# Nanobody mutations against a DUF1937 family protein

The target is a DUF1937 family protein from Methylophaga.

Target sequence: MIYIASPYSHKDPAVMQHRYEKVKEYTAYLMRIGAAAYSPIVHGHDIARSHELPTDWEFWKAHCLAMLRKADQMQVLKLPGWQESKGVQAEIEFCRLCGINIYYREMPGVSNG

Starting nanobody, numbered sequentially along the chain: DVQLQESGGGLVQAGGSLRLSCAASGSIDDALAMGWWRQAPGKEREFVARILDEDQKGLADSVKGRFTISIDSAENTLALQMNRLKPEDTAVYYCFAYVGRPYWGQGTQVTVSS

In silico complex, binder last:
């Protein structure tokens, strides 16, 4: 299974919605080429909205790491803000600690820029 | 809060074997990951092995086929069996356990002579 790390939490709900839509698009791309892909944001976005769960890393940390430990690799989707994301950085640190391979990826269609 | 203490290091001739142990003061049953890193003189720490559960073990390519990682839950210990040791395996070996956050041992010296 491929675990997809990407930024999510933001003071502006429109930015969070945009981040969700982009990682959903990326997850679909991986699934279309036959990969078993998991994004905690694709999984948790509607759950958090409809049941008023927090969107910060401190709340999601245990869930995300429990899923990440089952992954064969992690892909970091480099959406704007990924370097400042607490969640993305914590996920990177966990993979480094455990020797889980990390790959850094752009959205499909950005390869010329 | 978890405290980790490594043991079993020492001097061994190339081709020999050592078994490292890491004793934990708190329960390790809730650990998301446990493992070993090493640091050779003048080098950065490098990953050696991790265990997530009995069926999810990973080893660095440099030690695959020679090292085996295991947990003894009854004794609350992590072990690293090191076979066919090479001079390049000379390092301080540190155990870690991830229980809400990473915890590290103090390290044990392994020296492999030719």
């Amino acid at each position: 299974m491929i675990y997809i790390a990407s930024p999510y939490s933001h003071k502006d709900p429109a930015v969070m919605q945009h981040r969700y839509e982009k990682v959903k698009e990326y997850t679909a791309y991986l699934m279309r080429i036959g990969a078993a892909a998991y994004s905690p944001i694709v999984h948790g976005h509607d759950i958090a909205r409809s049941h008023e769960l927090p969107t910060d890393w401190e709340f999601w940390k245990a869930h995300c790491l429990a899923m990440l430990r089952k992954a064969d690799q992690m892909q970091v989707l480099k959406l704007p803000g990924w370097q400042e994301s607490k969640g993305v950085q914590a996920e990177i640190e966990f993979c480094r600690l455990c020797g889980i391979n990390i790959y850094y990826r752009e959205m499909p269609g950005v390869s010329n820029g | 809060d978890v405290q980790l203490q490594e043991s079993g290091g020492g001097l061994v001739q190339a081709g020999g074997s050592l078994r490292l142990s890491c004793a934990a003061s708190g329960s390790i049953d809730d650990a998301l990951a446990m493992g070993w890193w090493r640091q050779a003189p003048g080098k950065e720490r490098e990953f050696v092995a991790r265990i997530l559960d009995e069926d999810q073990k990973g080893l660095a390519d440099s030690v695959k086929g020679r090292f085996t990682i295991s947990i003894d839950s009854a004794e609350n210990t992590l072990a690293l069996q090191m076979n066919r040791l090479k001079p390049e395996d000379t390092a301080v070996y540190y155990c870690f356990a991830y229980v809400g956050r990473p915890y590290w041992g103090q390290g044990t010296q392994v020296t492999v002579s030719s």

All structures and binding outcomes here come from computational prediction rather than measurement.

## p.Gly100Asn

Predicted affinity following p.Gly100Asn turns out about the same. Gly100, in the binder's CDR3, hydrogen-bonds through its backbone to target Lys61, and Asn100 keeps that bond. A main-chain interaction needs no particular side chain, and the new amide appears to add nothing. The starting design remains the current lead.

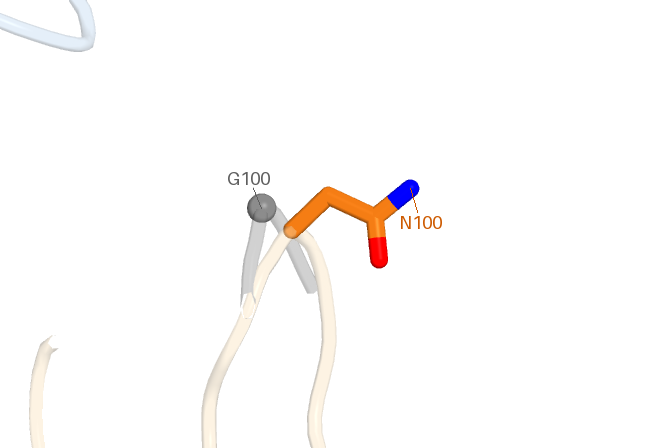
Close-up of p.Gly100Asn, with the old residue in gray and the new in orange; target residues, blue in these views, are too distant to appear here. Throughout, dashed lines are the polar contacts of just the one model drawn; the discussion ignores those that don't recur across predictions.

## p.Asp30Asn

The predicted effect of p.Asp30Asn on binding is neutral. This CDR1 position makes no consistent contact with the target as either aspartate or asparagine, so its negative charge seems dispensable. The mutation is not kept.

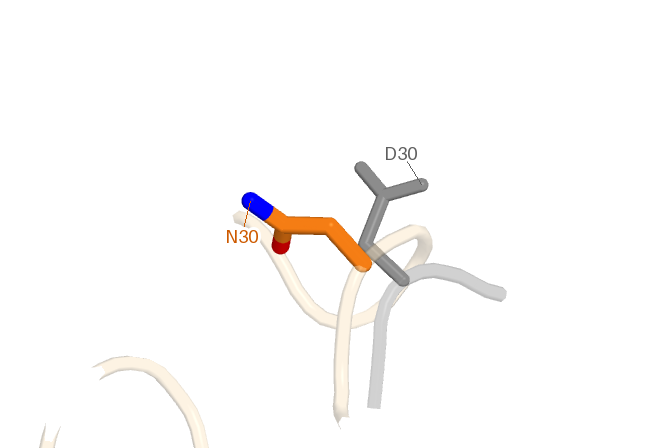
Close-up of p.Asp30Asn, with no target residue near enough to draw.

## p.Gly100Asp

The binder bearing p.Gly100Asp is predicted to hold the target about as well as the current lead. One might hope for a salt bridge to target Lys61, but Asp100 only preserves the backbone hydrogen bond. Elsewhere, binder Arg50 gains a hydrogen bond to the backbone of target Cys98, without evident benefit. Gly100 stays.

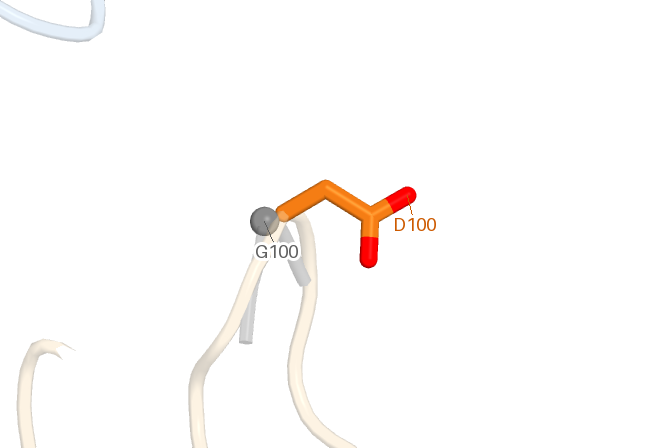
Close-up of p.Gly100Asp, with no target residue within drawing range.

## p.Gly100Leu

The mutation p.Gly100Leu is likely a setback for predicted binding. Leucine rests against target Lys61 and Ala62, but the backbone hydrogen bond to Lys61 disappears. Binder Arg50 and Phe96 gain contacts with target Cys98, yet these do not compensate. Since asparagine and aspartate both kept the bond and were tolerated, its loss is the plausible cost, and the mutant is dropped.

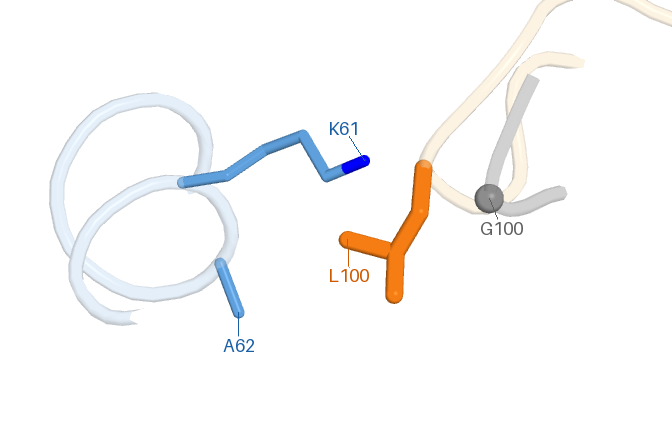
Close-up of p.Gly100Leu with target Lys61 and Ala62.

## p.Phe96Ile

Predicted affinity following p.Phe96Ile is far lower. The binder's Phe96, in CDR3, lies against Leu97 on a target helix, and with isoleucine the binder cannot be placed reliably. Isoleucine is hydrophobic too, but shorter and branched, so it probably cannot reproduce the ring's broad face. The current lead stands.

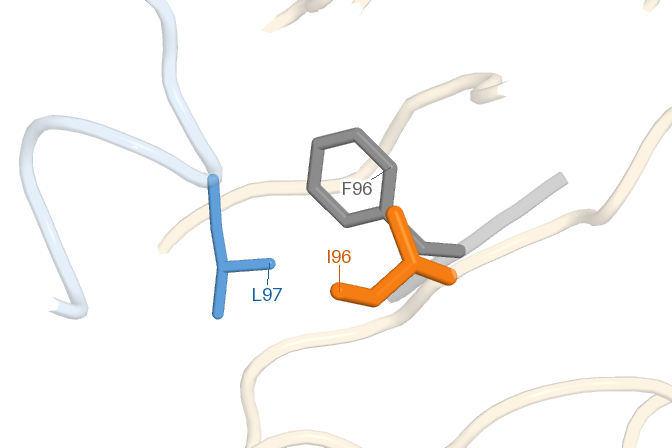
Close-up of p.Phe96Ile with target Leu97.

## p.Tyr98Leu

For p.Tyr98Leu, the computed verdict on binding is strongly unfavorable. The binder's Tyr98, also in CDR3, spans target Leu65, Phe94 and Leu97, a hydrophobic patch well suited to an aromatic ring. The mutant has no dependable binding mode, perhaps because leucine is too small to cover that patch. Tyrosine is retained.

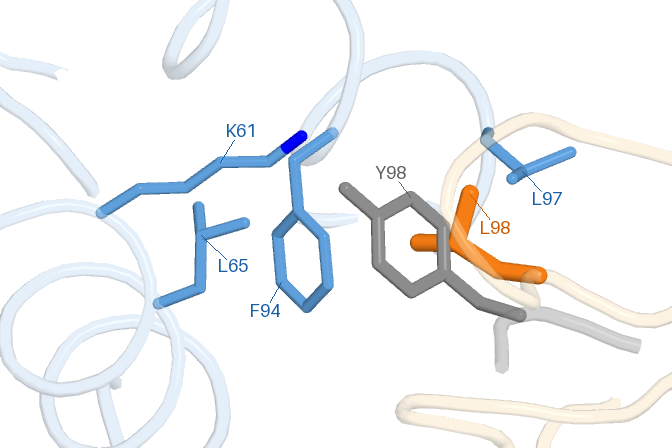
Close-up of p.Tyr98Leu with target Lys61, Leu65, Phe94 and Leu97.

## p.Phe96Leu

The binder bearing p.Phe96Leu is expected to bind far more weakly than the current lead. Where phenylalanine met target Leu97, leucine yields no trustworthy arrangement of the complex. Moving the branch point away from the backbone does not help, which suggests that the missing ring matters more than isoleucine's particular shape. This mutant is also discarded.

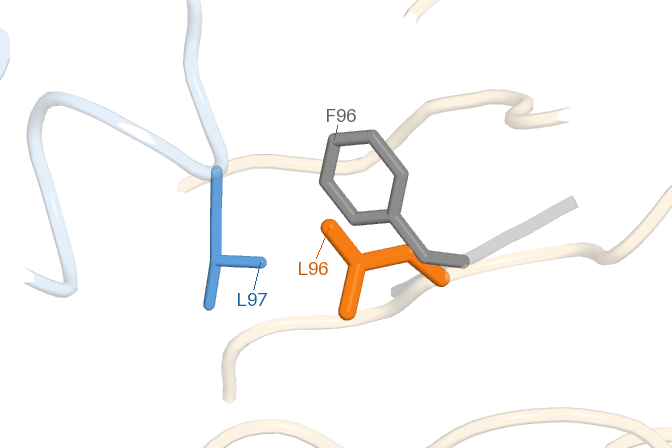
Close-up of p.Phe96Leu with target Leu97.

## p.Gln56Glu

In the predictions, p.Gln56Glu is a wash. Gln56, in the binder's CDR2, only grazes target Arg69 and Lys70, and glutamate grazes just Arg69. The charge is complementary, but no salt bridge forms. The bond from binder Arg50 to the target's Cys98 backbone reappears, again without a gain, and Gln56 stays.

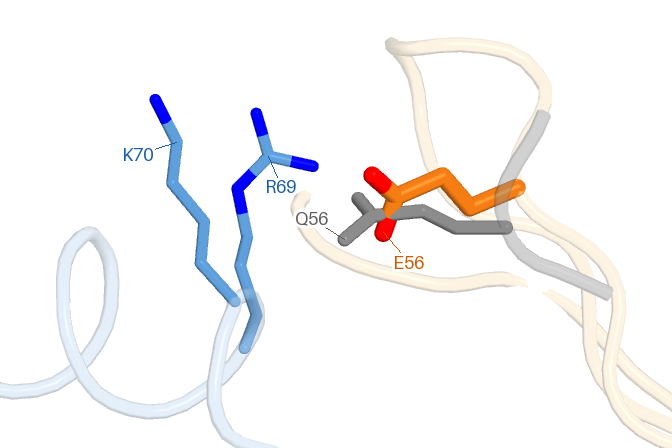
Close-up of p.Gln56Glu with target Arg69 and Lys70.

## p.Phe96Arg

Modelled affinity following p.Phe96Arg drops sharply. Arginine replaces the ring beside target Leu97 with a flexible, charged side chain, and the binder's position becomes uncertain. Such a nonpolar neighbor presumably offers little compensation for stripping water from a charge. The mutation is rejected.

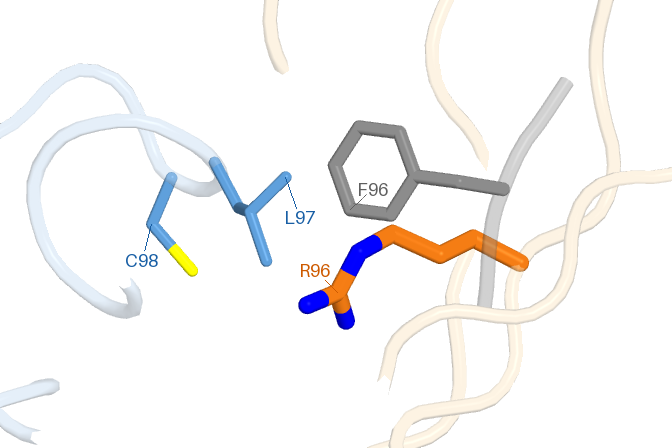
Close-up of p.Phe96Arg with target Leu97 and Cys98.

## p.Lys57Arg

The predicted effect of p.Lys57Arg on binding is favorable. Neither lysine nor arginine at this CDR2 position engages the target consistently. The changes are nearby: binder Leu52 now lies against target Cys98 and Ile100, and binder Arg50 hydrogen-bonds to the Cys98 backbone.

That bond also appeared in mutants that gained nothing, so it is unlikely to be the whole explanation. Arginine may subtly reseat CDR2, although the contacts do not show how. This mutant becomes the current lead, and Arg57 is carried forward.

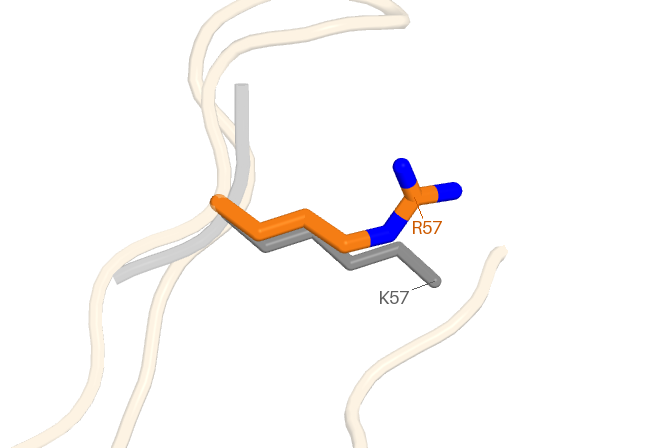
Close-up of p.Lys57Arg, with no target residue close enough to show.

## p.Asp55Gly

The binder bearing p.Asp55Gly is predicted to bind about as well as the current lead. This CDR2 residue has no persistent contact with the target before or after, and the loop seems to tolerate both the lost charge and the added flexibility. Asp55 is left in place.

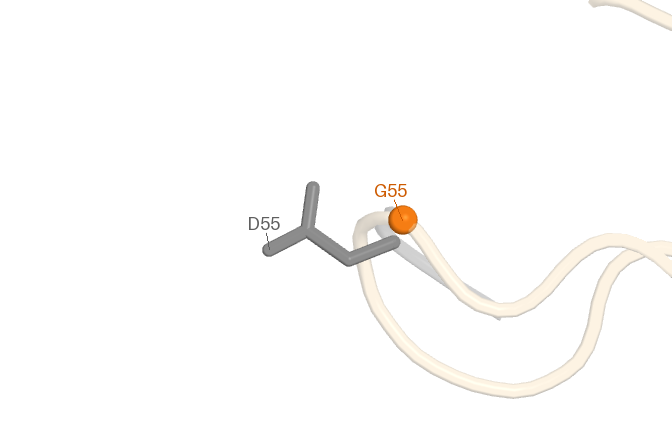
Close-up of p.Asp55Gly, with no target residue nearby to draw.

## p.Phe96Ile with Arg57 present

On this background, p.Phe96Ile is likely a major setback for predicted binding. In the current lead, binder Phe96 touches target Cys98 as well as Leu97, while the isoleucine mutant again lacks a reliable placement. Whatever Arg57 contributes, it does not appear to make the ring expendable, and Phe96 stays.

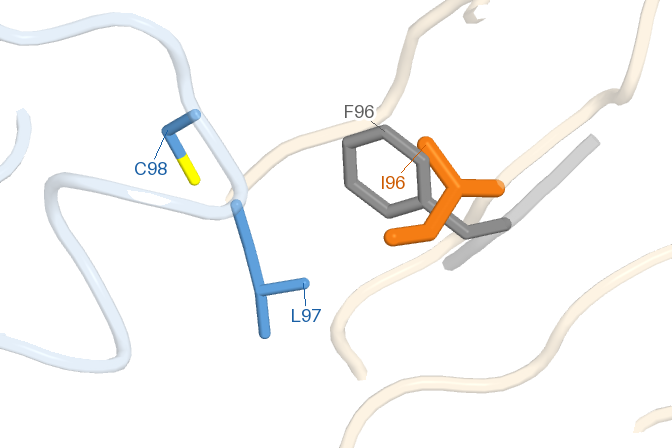
Close-up of p.Phe96Ile with target Leu97 and Cys98.

## p.Tyr98Arg

Predicted affinity following p.Tyr98Arg turns out much lower. Tyrosine covered target Leu65, Phe94 and Leu97, and with arginine no convincing complex emerges. Arginine has reach, but brings a charge to a nonpolar surface. Taken with the leucine result, this suggests that neither length nor hydrophobicity alone replaces the ring. The current lead is unchanged.

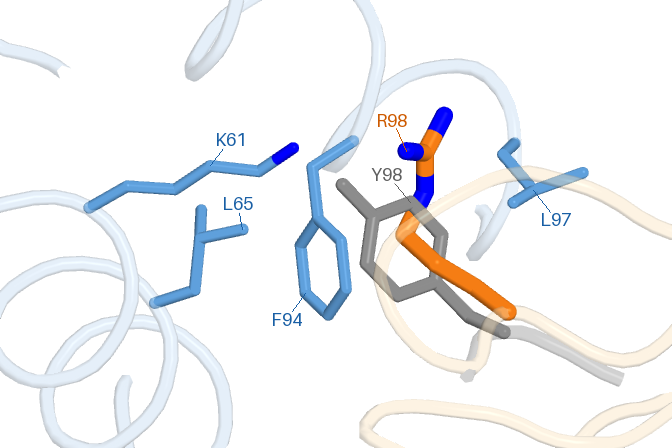
Close-up of p.Tyr98Arg laid onto the earlier design's pose, with target Lys61, Leu65, Phe94 and Leu97.

## p.Phe96Met

For p.Phe96Met, the computed call on binding is strongly unfavorable. Flexible, nonpolar methionine can often stand in for phenylalanine, but here the fit against target Leu97 and Cys98 gives way to an ill-defined complex. Every replacement tried lacks an aromatic ring, so a rigid, flat side chain seems to be what this site needs. The mutant is set aside.

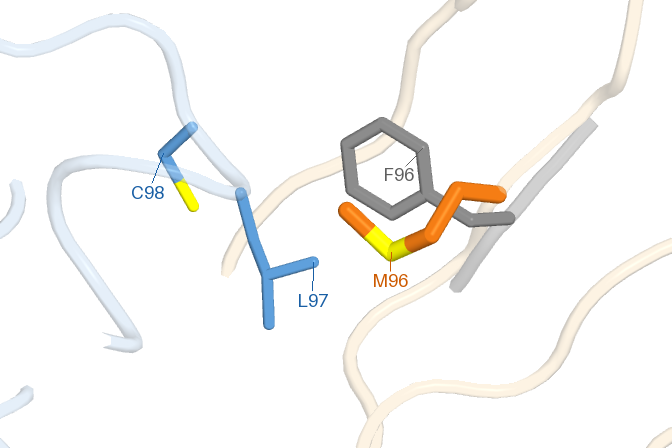
Close-up of p.Phe96Met with target Leu97 and Cys98.

## p.Ala33Asp

The binder bearing p.Ala33Asp is expected to hold the target far less well than the current lead. Ala33, in CDR1, only brushes target Phe94 and Cys98, yet aspartate leaves the binding mode unresolved. A light contact need not mean spare room: a carboxylate here probably crowds a nonpolar spot where it is poorly solvated. Alanine is kept.

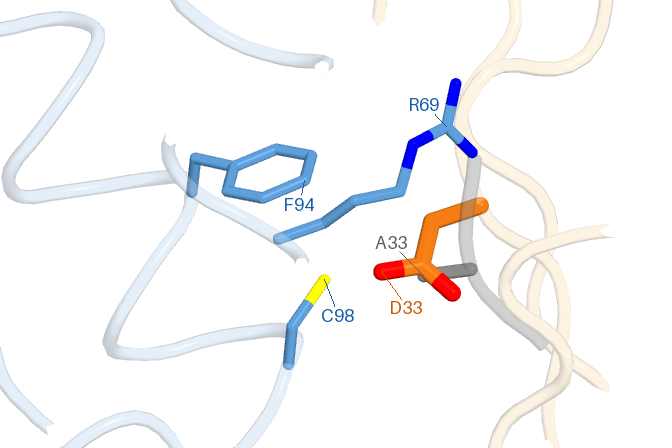
Close-up of p.Ala33Asp with target Arg69, Phe94 and Cys98.

## p.Asp53Leu

By prediction, p.Asp53Leu is a large setback. Asp53, in the binder's CDR2, forms a salt bridge with target Lys70, whereas leucine merely leans on target Arg69. Binder Leu52 also loses contact with target Ile100. Nonpolar contact appears to be a poor substitute for charge pairing along this basic stretch of helix, and Asp53 remains.

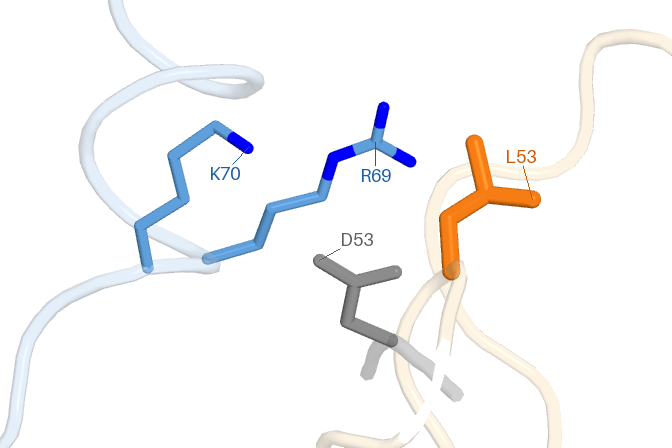
Close-up of p.Asp53Leu with target Arg69 and Lys70.

## p.Arg50Leu

Computed affinity following p.Arg50Leu is far lower. In the current lead, this CDR2 arginine lies along target Cys98 and hydrogen-bonds to its backbone; the leucine mutant cannot be positioned with any certainty. Cys98 ends a helix, where free carbonyls welcome a positively charged donor. Leucine has neither that donor nor the reach, which may explain the loss. Arg50 stays.

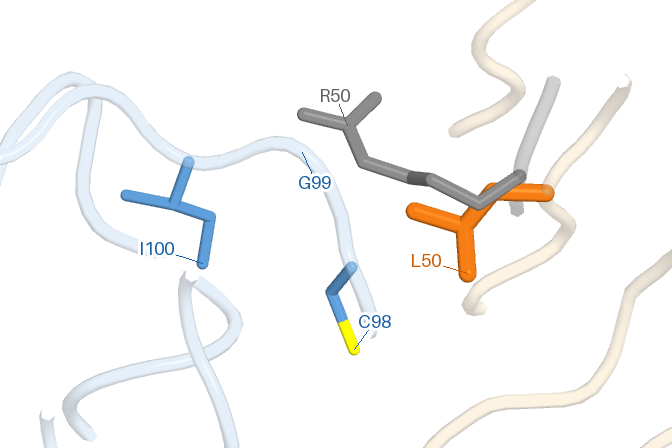
Close-up of p.Arg50Leu with target Cys98, Gly99 and Ile100.

## p.Tyr98Leu with Arg57 present

The predicted effect of p.Tyr98Leu is strongly unfavorable on this background too. Tyrosine's coverage of target Leu65, Phe94 and Leu97 is again replaced by an uncertain complex. The repeat supports the idea that this patch needs a large aromatic side chain, and the mutation is not kept.

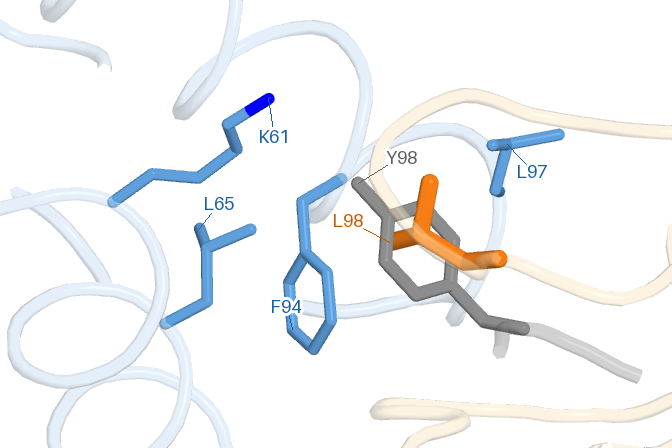
Close-up of p.Tyr98Leu beside target Lys61, Leu65, Phe94 and Leu97.

## p.Leu52Asn

The binder bearing p.Leu52Asn is predicted to bind better than the current lead. Leu52, in CDR2, lay against target Arg69, Cys98 and Ile100. Asparagine gives up that packing and instead hydrogen-bonds to the backbone of Arg69.

The surrounding contacts shift too. Binder Glu54 gains salt bridges with target Arg69 and Lys70, while binder Leu32 loses its backbone hydrogen bond to Arg69 and binder Asp53 loses its salt bridge to Lys70. The small amide plausibly anchors CDR2 where its acidic residues pair better with the target, though these linked changes cannot be weighed separately. Asn52 is carried forward.

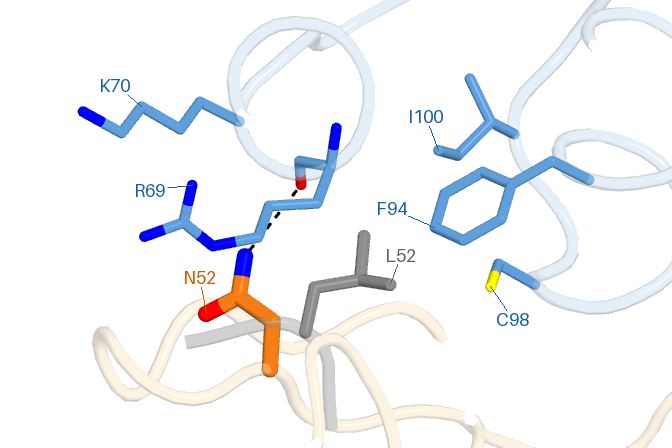
Close-up of p.Leu52Asn with target Arg69, Lys70, Phe94, Cys98 and Ile100.

## The final design

The best design combines p.Lys57Arg and p.Leu52Asn. Its predicted binding is far better than that of the starting nanobody, and its interface is modelled with confidence.

Final sequence: DVQLQESGGGLVQAGGSLRLSCAASGSIDDALAMGWWRQAPGKEREFVARINDEDQRGLADSVKGRFTISIDSAENTLALQMNRLKPEDTAVYYCFAYVGRPYWGQGTQVTVSS

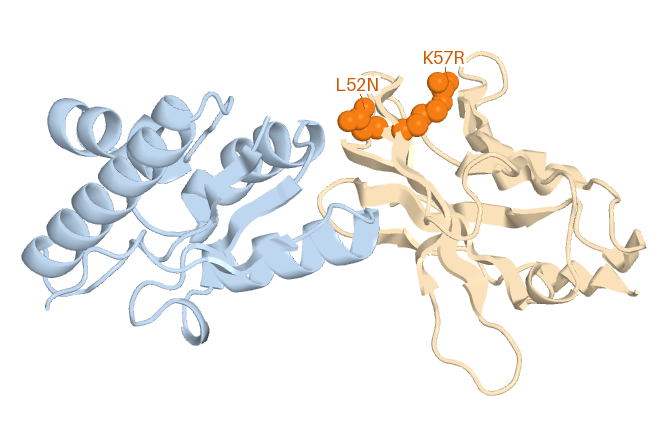
The final complex, with the target in pale blue, the binder in pale orange and the side chains that differ from the start as orange spheres.

## What this target wants from a binder

The predictions favor aromatic cover for the target's hydrophobic patch of Leu65, Phe94 and Leu97. Binder Phe96 and Tyr98 supply it, and every aliphatic or charged replacement tried is strongly disfavored. Binder Leu32, Trp37 and Trp104 also line this patch, with Trp37 hydrogen-bonding to the Leu97 backbone, while binder Phe47 covers target Cys98 and Gly99. These supporting residues were not varied.

Around the patch, the models favor polar partners. Binder Arg50 bonds to the backbone of target Cys98, Asn52 to that of Arg69, and Gln56 to that of Lys70. Acidic CDR2 residues meet the target's positive charges, with Asp53 now pairing with Arg69, and Glu54 with both Arg69 and Lys70. Arginine is preferred to lysine at binder position 57, apparently indirectly.

On the binder, the predictions argue against aspartate in place of the small Ala33, and against leucine at position 50 or 53. Position 100 accepts glycine, asparagine or aspartate, which preserve its backbone bond to target Lys61, but disfavors leucine. Changes tried at positions 30, 55 and 56, where the side chains had little or no contact, make no clear difference to predicted binding.